Engineer: The target is a DUF3862 domain-containing protein from Paenibacillus.

Target sequence: MVAERHLPRKQAHRPKKQATITKEEFNKIENGQTYEEVAKIIGGPGELVAEAGTKGEKSHTVGYMYKGEGSPGANANFAFQDGKLVTKAQFGLK

Starting nanobody, numbered sequentially along the chain: QVKLEESGGGLVQAGRSLRLSCAASEHLSSFDAIGWFRQAPGKERESVAVIFMIGGFTSYADSVKGRFTISRDNAKKTLYLQMNSLKPEDTAVYYCAAMGKGRDDFDSWGQGTQVTVSS

Folding the sequences together gives this model.
Amino acid sequence: MVAERHLPRKQAHRPKKQATITKEEFNKIENGQTYEEVAKIIGGPGELVAEAGTKGEKSHTVGYMYKGEGSPGANANFAFQDGKLVTKAQFGLK
Amino acid sequence: QVKLEESGGGLVQAGRSLRLSCAASEHLSSFDAIGWFRQAPGKERESVAVIFMIGGFTSYADSVKGRFTISRDNAKKTLYLQMNSLKPEDTAVYYCAAMGKGRDDFDSWGQGTQVTVSS
């Protein structure tokens, strides 16, 4: 099985799975965590939605979005500055 | 108390554009995030586009990416949503909402402005 909607169609590799986040997982996430720690709590990678500044500098900021469980369109957003979570936000998570 | 007031809604033909405005009672930098949400009849409210104050980055719903642009004018305390290539499925009441500093959810909401897209 290599199922990718854009073939060649076999069933081995998939594009990077975007995990969905629950309210319980969101509540476990704390400022100061790295993206890798956040992704481990959620169970997979988020969608990179923004990047500003230069990697390695204190002003470097990266934003990730996760689709969520809950209301239609439920989601969470995480902003990392200098590799550390500085802001988390959610809408509609259960 | 934070006040948010939306304007600019109306009836528009599919394929056309509309710009929504949201006037805030406070500087936009006093929030951790501010954005647009919408609710179609019989459906739950959904996120459309949000600006986060840290880094100024934006997040869009998949259904509006490439068509809608969120922006702001800090001097006027105003948030905008430029909606291009409108579709009937964009029909909804559009709300402006803000996440106060130290919060992790959107705790201040405007009254909404109706956008109706006819085919």

Analyst: All structures and changes in binding here come from computation, not measurement.

Engineer: Tell me what the binder edits I54H, F57M and T58Y together do to predicted affinity.

Analyst: They lower it. In the starting design, our first reference, CDR2 residue I54 rests against target V86, F57 covers target V49, A50, G63 and A79, and T58 grazes V49. The mutant has no reliable pose. Disturbing that nonpolar contact is a plausible cause, but no single edit can be blamed.

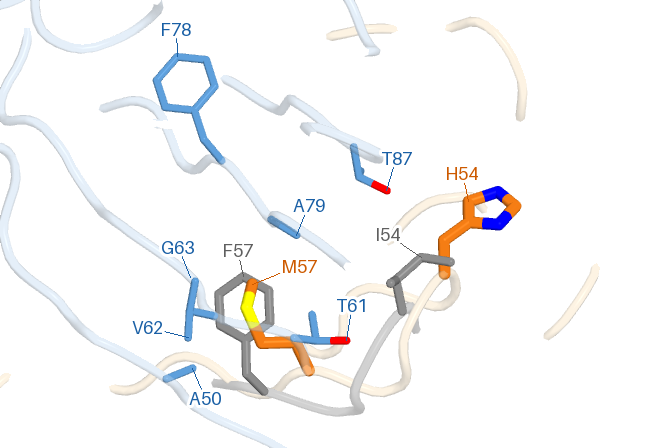
F57M and I54H near target A50, G63, A79 and T87, with old side chains gray, new ones orange and target residues blue. Dashes in these pictures mark polar contacts in a single prediction; the text follows the consensus of the predictions, so the two can differ.

Engineer: Is F52D expected to increase affinity?

Analyst: No, a large decrease is expected. F52, in CDR2, lies against N77 and A89 on the target's strands, and with aspartate the complex cannot be modelled with confidence. A short, charged side chain probably fills that space poorly and is costly to bury.

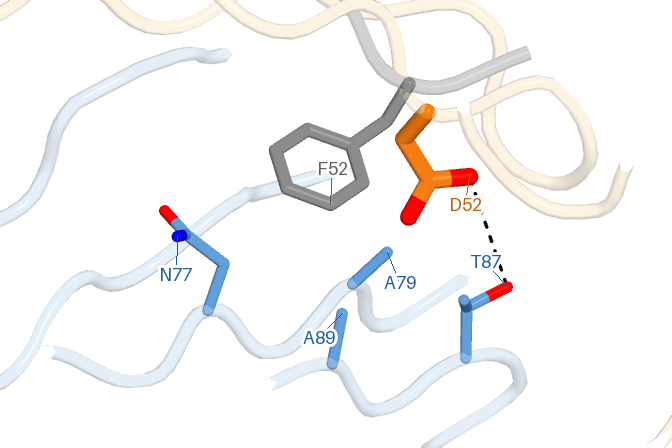
F52D with target N77, A79, T87 and A89.

Engineer: Quick sanity check on D105E: gain, loss, or wash?

Analyst: A predicted wash, so the reference stands. This CDR3 residue only brushes target Q90 as either aspartate or glutamate. The charge is unchanged, and the extra length finds no new partner.

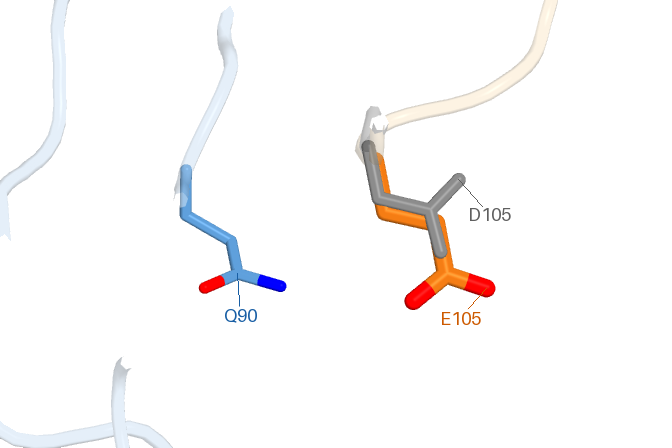
D105E beside target Q90.

Engineer: Is the M99W mutant a stronger binder than the reference?

Analyst: No, it is predicted to be weaker. In CDR3, M99 touches target A89. Tryptophan also reaches F26 and Q90, and binder D32 picks up target T87. But binder D104 loses both its contact with F26 and its backbone hydrogen bond to Q90. The bulky ring seems to displace interactions worth more than those it adds.

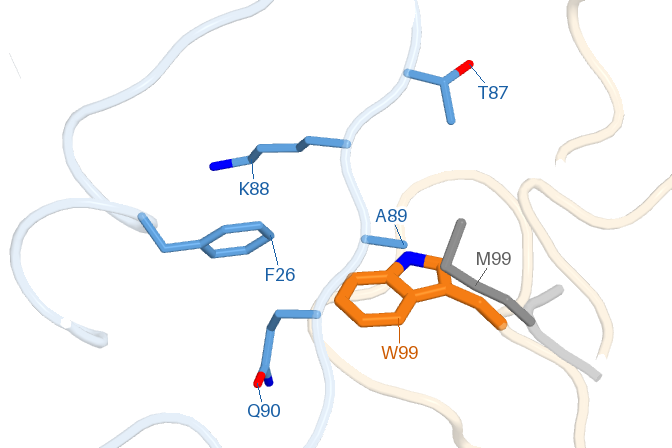
M99W among target F26, A89 and Q90.

Engineer: What does F52Y do to affinity?

Analyst: It leaves predicted affinity about the same, and F52 stays. Tyrosine keeps the contacts with target N77 and A89 and adds a hydrogen bond to N77, while binder S59 loses its own bond to that residue. It looks like an even trade.

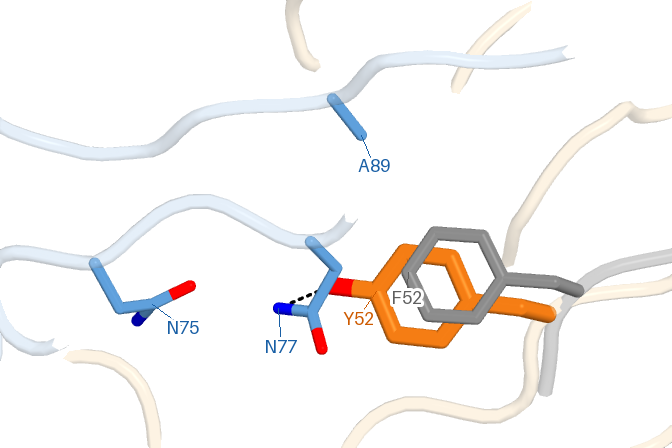
F52Y with target N75, N77 and A89.

Engineer: Should we expect F52M to increase affinity?

Analyst: Yes, an increase is expected, and this becomes the reference. Methionine keeps target N77 and A89 and adds T87. Elsewhere, binder D32 meets T87, S47 hydrogen-bonds to target N75, and S59 settles against target M65. A flexible nonpolar chain may let the surfaces fit more closely than a rigid ring does.

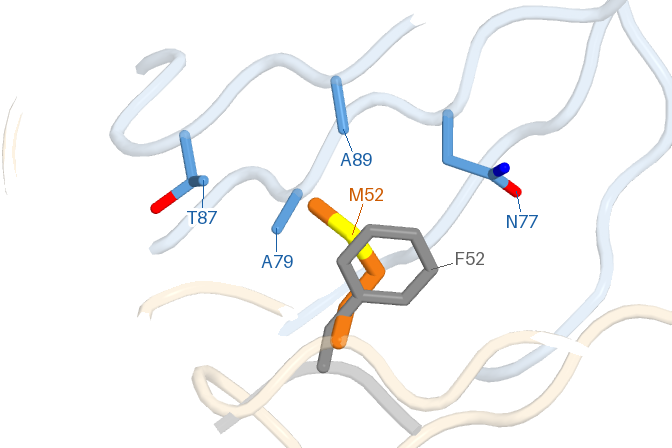
F52M with target N77, A79, T87 and A89.

Engineer: And D32N: gain, loss, or wash?

Analyst: A predicted loss. D32, in CDR1, sits against target T87, whereas asparagine hardly reaches it, and binder I54 makes contact there instead. The amide gains no hydrogen bond to the target in this setting, which may leave nothing to offset the looser fit. D32 stays.

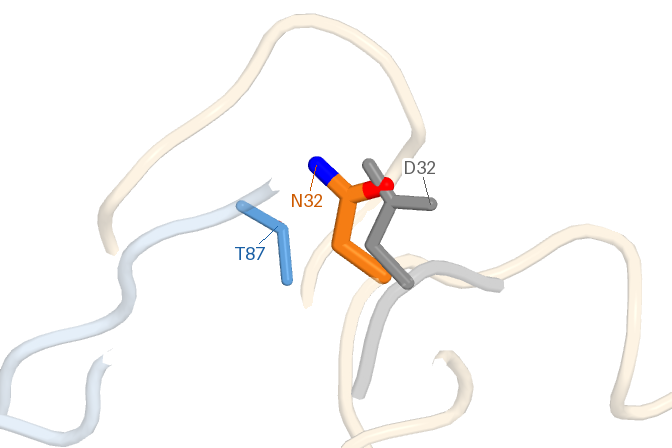
D32N beside target T87.

Engineer: Does a mutant with I34M, M99G and D105E bind more strongly than the reference?

Analyst: Yes, it is modelled as stronger, and all three edits carry forward. Position 34, in CDR1, has no consistent target contact either way, E105 still only skims Q90, and glycine gives up M99's contact with A89. The gains lie elsewhere: binder F106 now meets target Q90 and F91, and binder S47 meets F91. Removing the side chain at 99 may let CDR3 settle differently, but this mutant cannot assign the credit.

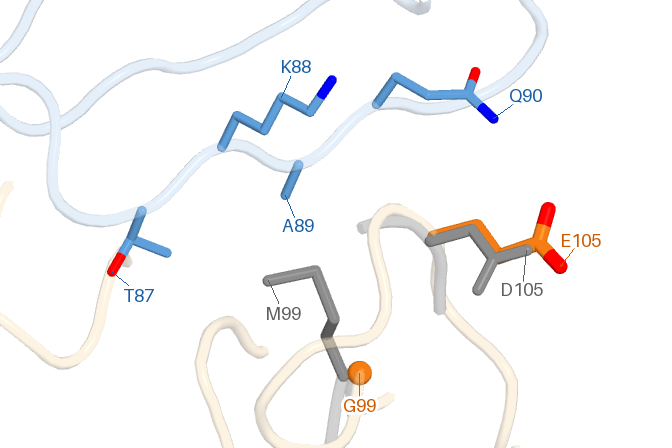
M99G and D105E near target T87, K88, A89 and Q90.

Engineer: Tell me how D32Q, F57N and D104Q together affect affinity.

Analyst: They lower it sharply in the prediction, and no trustworthy pose emerges. In the reference, D32 touches target T87, F57 covers V49, A50 and G63, and D104 lies against F26 and K88 while bonding to Q90's backbone. With all three loops altered at once, the cause is unresolved.

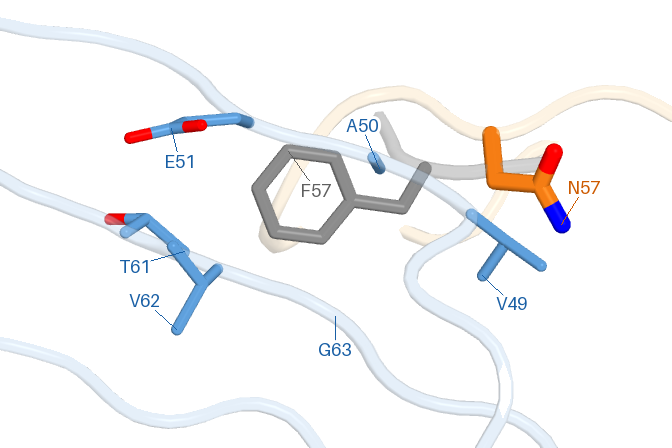
F57N with target V49, A50, T61, V62 and G63.

Engineer: Is an increase expected from D104Y?

Analyst: No, essentially no change is expected, so D104 stays. Tyrosine keeps the contacts with target F26 and K88 and the hydrogen bond to Q90. That bond joins backbone to backbone, which probably explains why such a different side chain can serve. The negative charge appears dispensable.

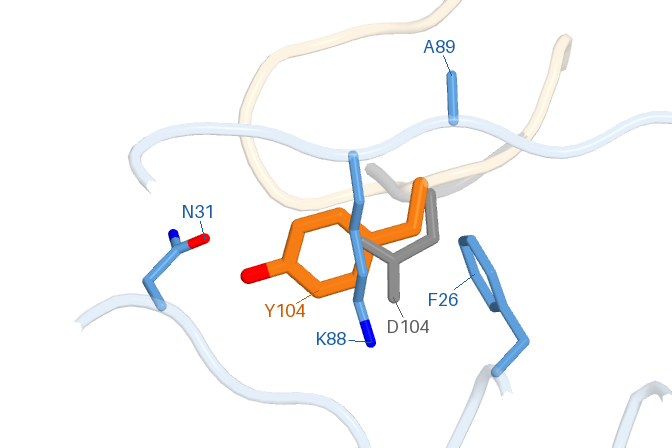
D104Y with target F26, N31, K88 and A89.

Engineer: Quick check on A33G, M34I and M52Y together: gain, loss, or wash?

Analyst: A large predicted loss, with no dependable pose. In the reference, CDR1's A33 just grazes target A89, M34 has no regular partner, and M52 spans target N77, T87, K88 and A89. A ring may fit badly at 52 now, or glycine may loosen CDR1, but these effects cannot be separated.

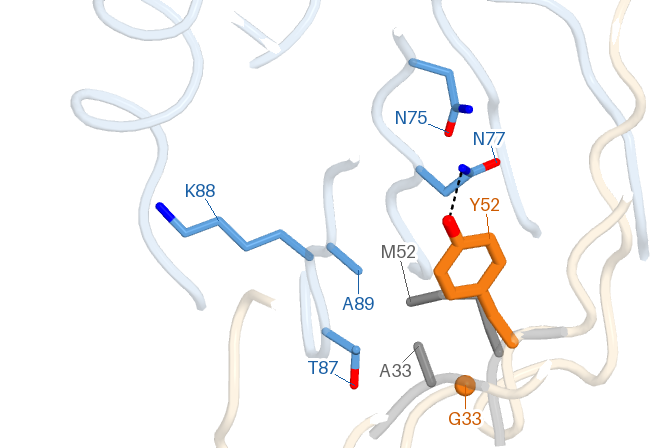
M52Y and A33G near target N75, N77, T87, K88 and A89.

Engineer: Is the M52F mutant stronger than the reference?

Analyst: No, it is predicted to be far weaker. Phenylalanine keeps target N77 and A89 but trades T87 and K88 for F78 and A79. Binder F106 also loses target Q90 and F91. The ring was workable in the starting design, so the newer CDR3 contacts seem to depend on the fit that methionine allows.

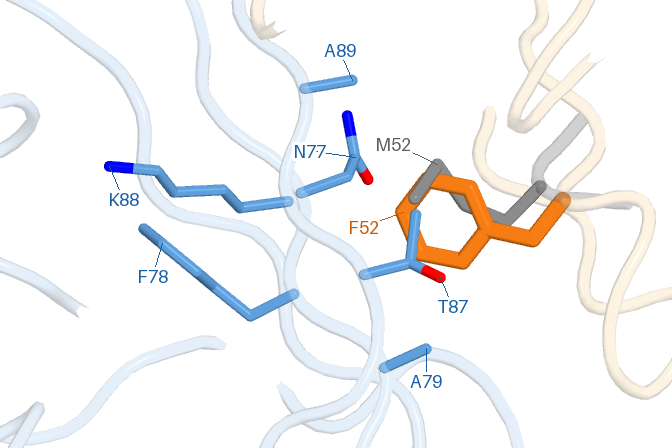
M52F with target N77, F78, A79, T87, K88 and A89.

Engineer: What do A33D, F57Y and D104R together do to affinity?

Analyst: They greatly reduce predicted affinity, and the binder cannot be placed reliably. Position 33 gains a charge next to target A89, the ring over V49, A50 and G63 gains a hydroxyl, and position 104 turns positive beside target K88. Burial of a polar group or charge repulsion could contribute, though neither is isolated.

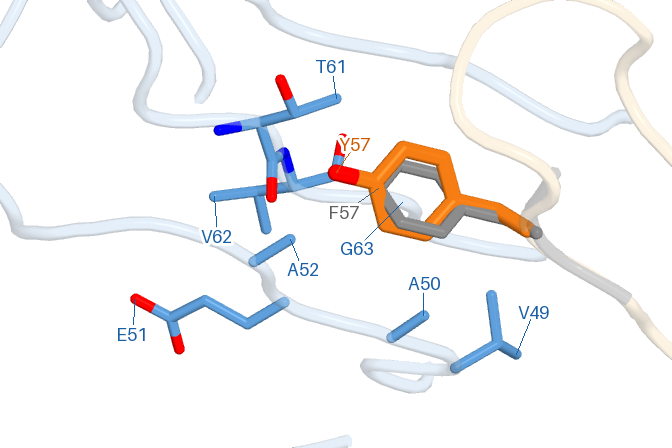
F57Y overlaid on the reference pose, with target V49, A50, T61, V62 and G63.

Engineer: Is F57N alone expected to increase affinity?

Analyst: No, a decrease is expected. Asparagine still touches target V49, A50 and G63, so the partners alone don't explain it. A small polar amide presumably covers this nonpolar patch less well than phenylalanine. The drop is milder than when D32Q and D104Q accompany it, suggesting that one or both add to the harm.

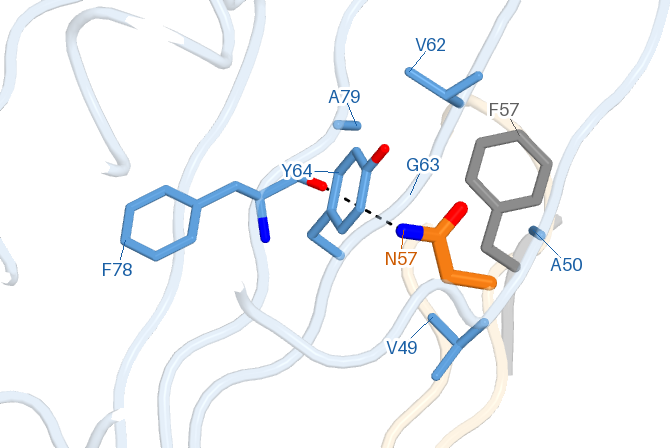
F57N with target V49, A50, V62, G63 and A79.

Engineer: How about I54Y, F57R and D104E: gain, loss, or wash?

Analyst: A large computed loss, without a credible pose. The mutant replaces I54's compact contact with target V86 with a ring, puts a charge where F57 covers V49, A50 and G63, and lengthens D104 beside F26 and K88. Arginine seems ill suited to that nonpolar patch, but its share is unknown.

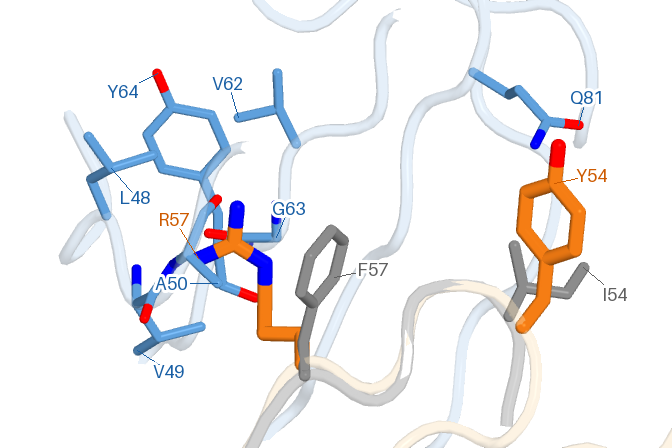
F57R and I54Y overlaid on the reference pose, near target V49, A50, G63 and Q81.

Engineer: Is D32N, made on the current reference, a stronger binder?

Analyst: Yes, it is predicted to be stronger, and it becomes the reference. Where aspartate simply touches target T87, asparagine keeps that contact and hydrogen-bonds to both T87 and the backbone of K88. Its amide can donate hydrogen bonds, which a carboxylate cannot. The same edit is unfavorable before I34M, M99G and D105E, so that set probably changes how position 32 meets the strand.

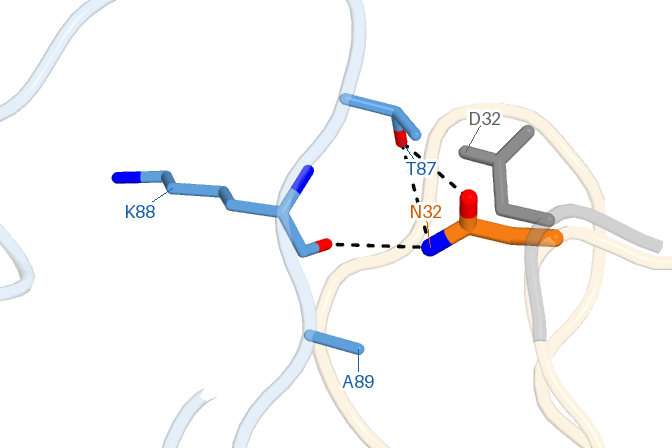
D32N with target T87, K88 and A89.

Engineer: Which design is best overall?

Analyst: That one, carrying D32N, I34M, F52M, M99G and D105E. It is predicted to bind far better than the start, with a confidently modelled interface.

Final sequence: QVKLEESGGGLVQAGRSLRLSCAASEHLSSFNAMGWFRQAPGKERESVAVIMMIGGFTSYADSVKGRFTISRDNAKKTLYLQMNSLKPEDTAVYYCAAGGKGRDEFDSWGQGTQVTVSS

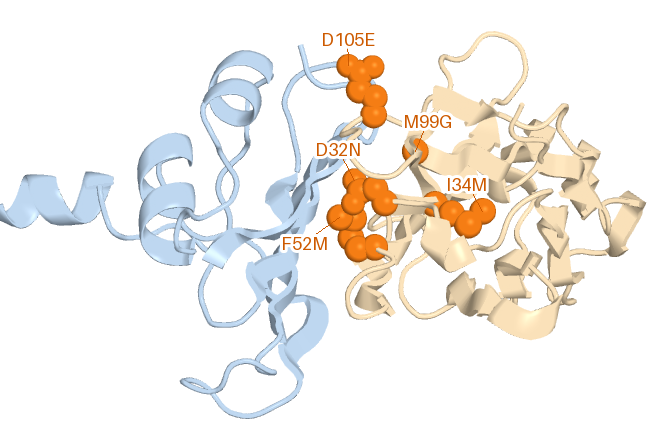
The whole final complex, with the target pale blue, the binder pale orange and side chains that differ from the start as orange spheres.

Engineer: So what does this target want from a binder?

Analyst: The predictions favor close coverage of its strands, especially V86 through F91. In CDR2, that means flexible, nonpolar methionine at 52 against target N77 and T87 through A89, and phenylalanine at 57 over the patch around A50 and G63. I54 covers V86 and T87, though it is never varied alone. In CDR1, asparagine at 32 supplies hydrogen bonds, given the right surrounding residues.

In CDR3, position 104 bonds to target Q90 through its backbone and accepts aspartate or tyrosine, while 105 accepts either acid. Binder F106 joins framework F37, S47 and W109 around target F91. The framework also offers hydrogen bonds from S47 and S59 to target N75 and N77, and salt bridges from D62 and K65 to target K67 and E47, although no mutant probes those positions directly.

The predictions disfavor aspartate at 52, a return to phenylalanine there, a small polar residue at 57 and tryptophan at 99. They also favor judging each edit in its current background, since the same substitution can hurt in one and help in another.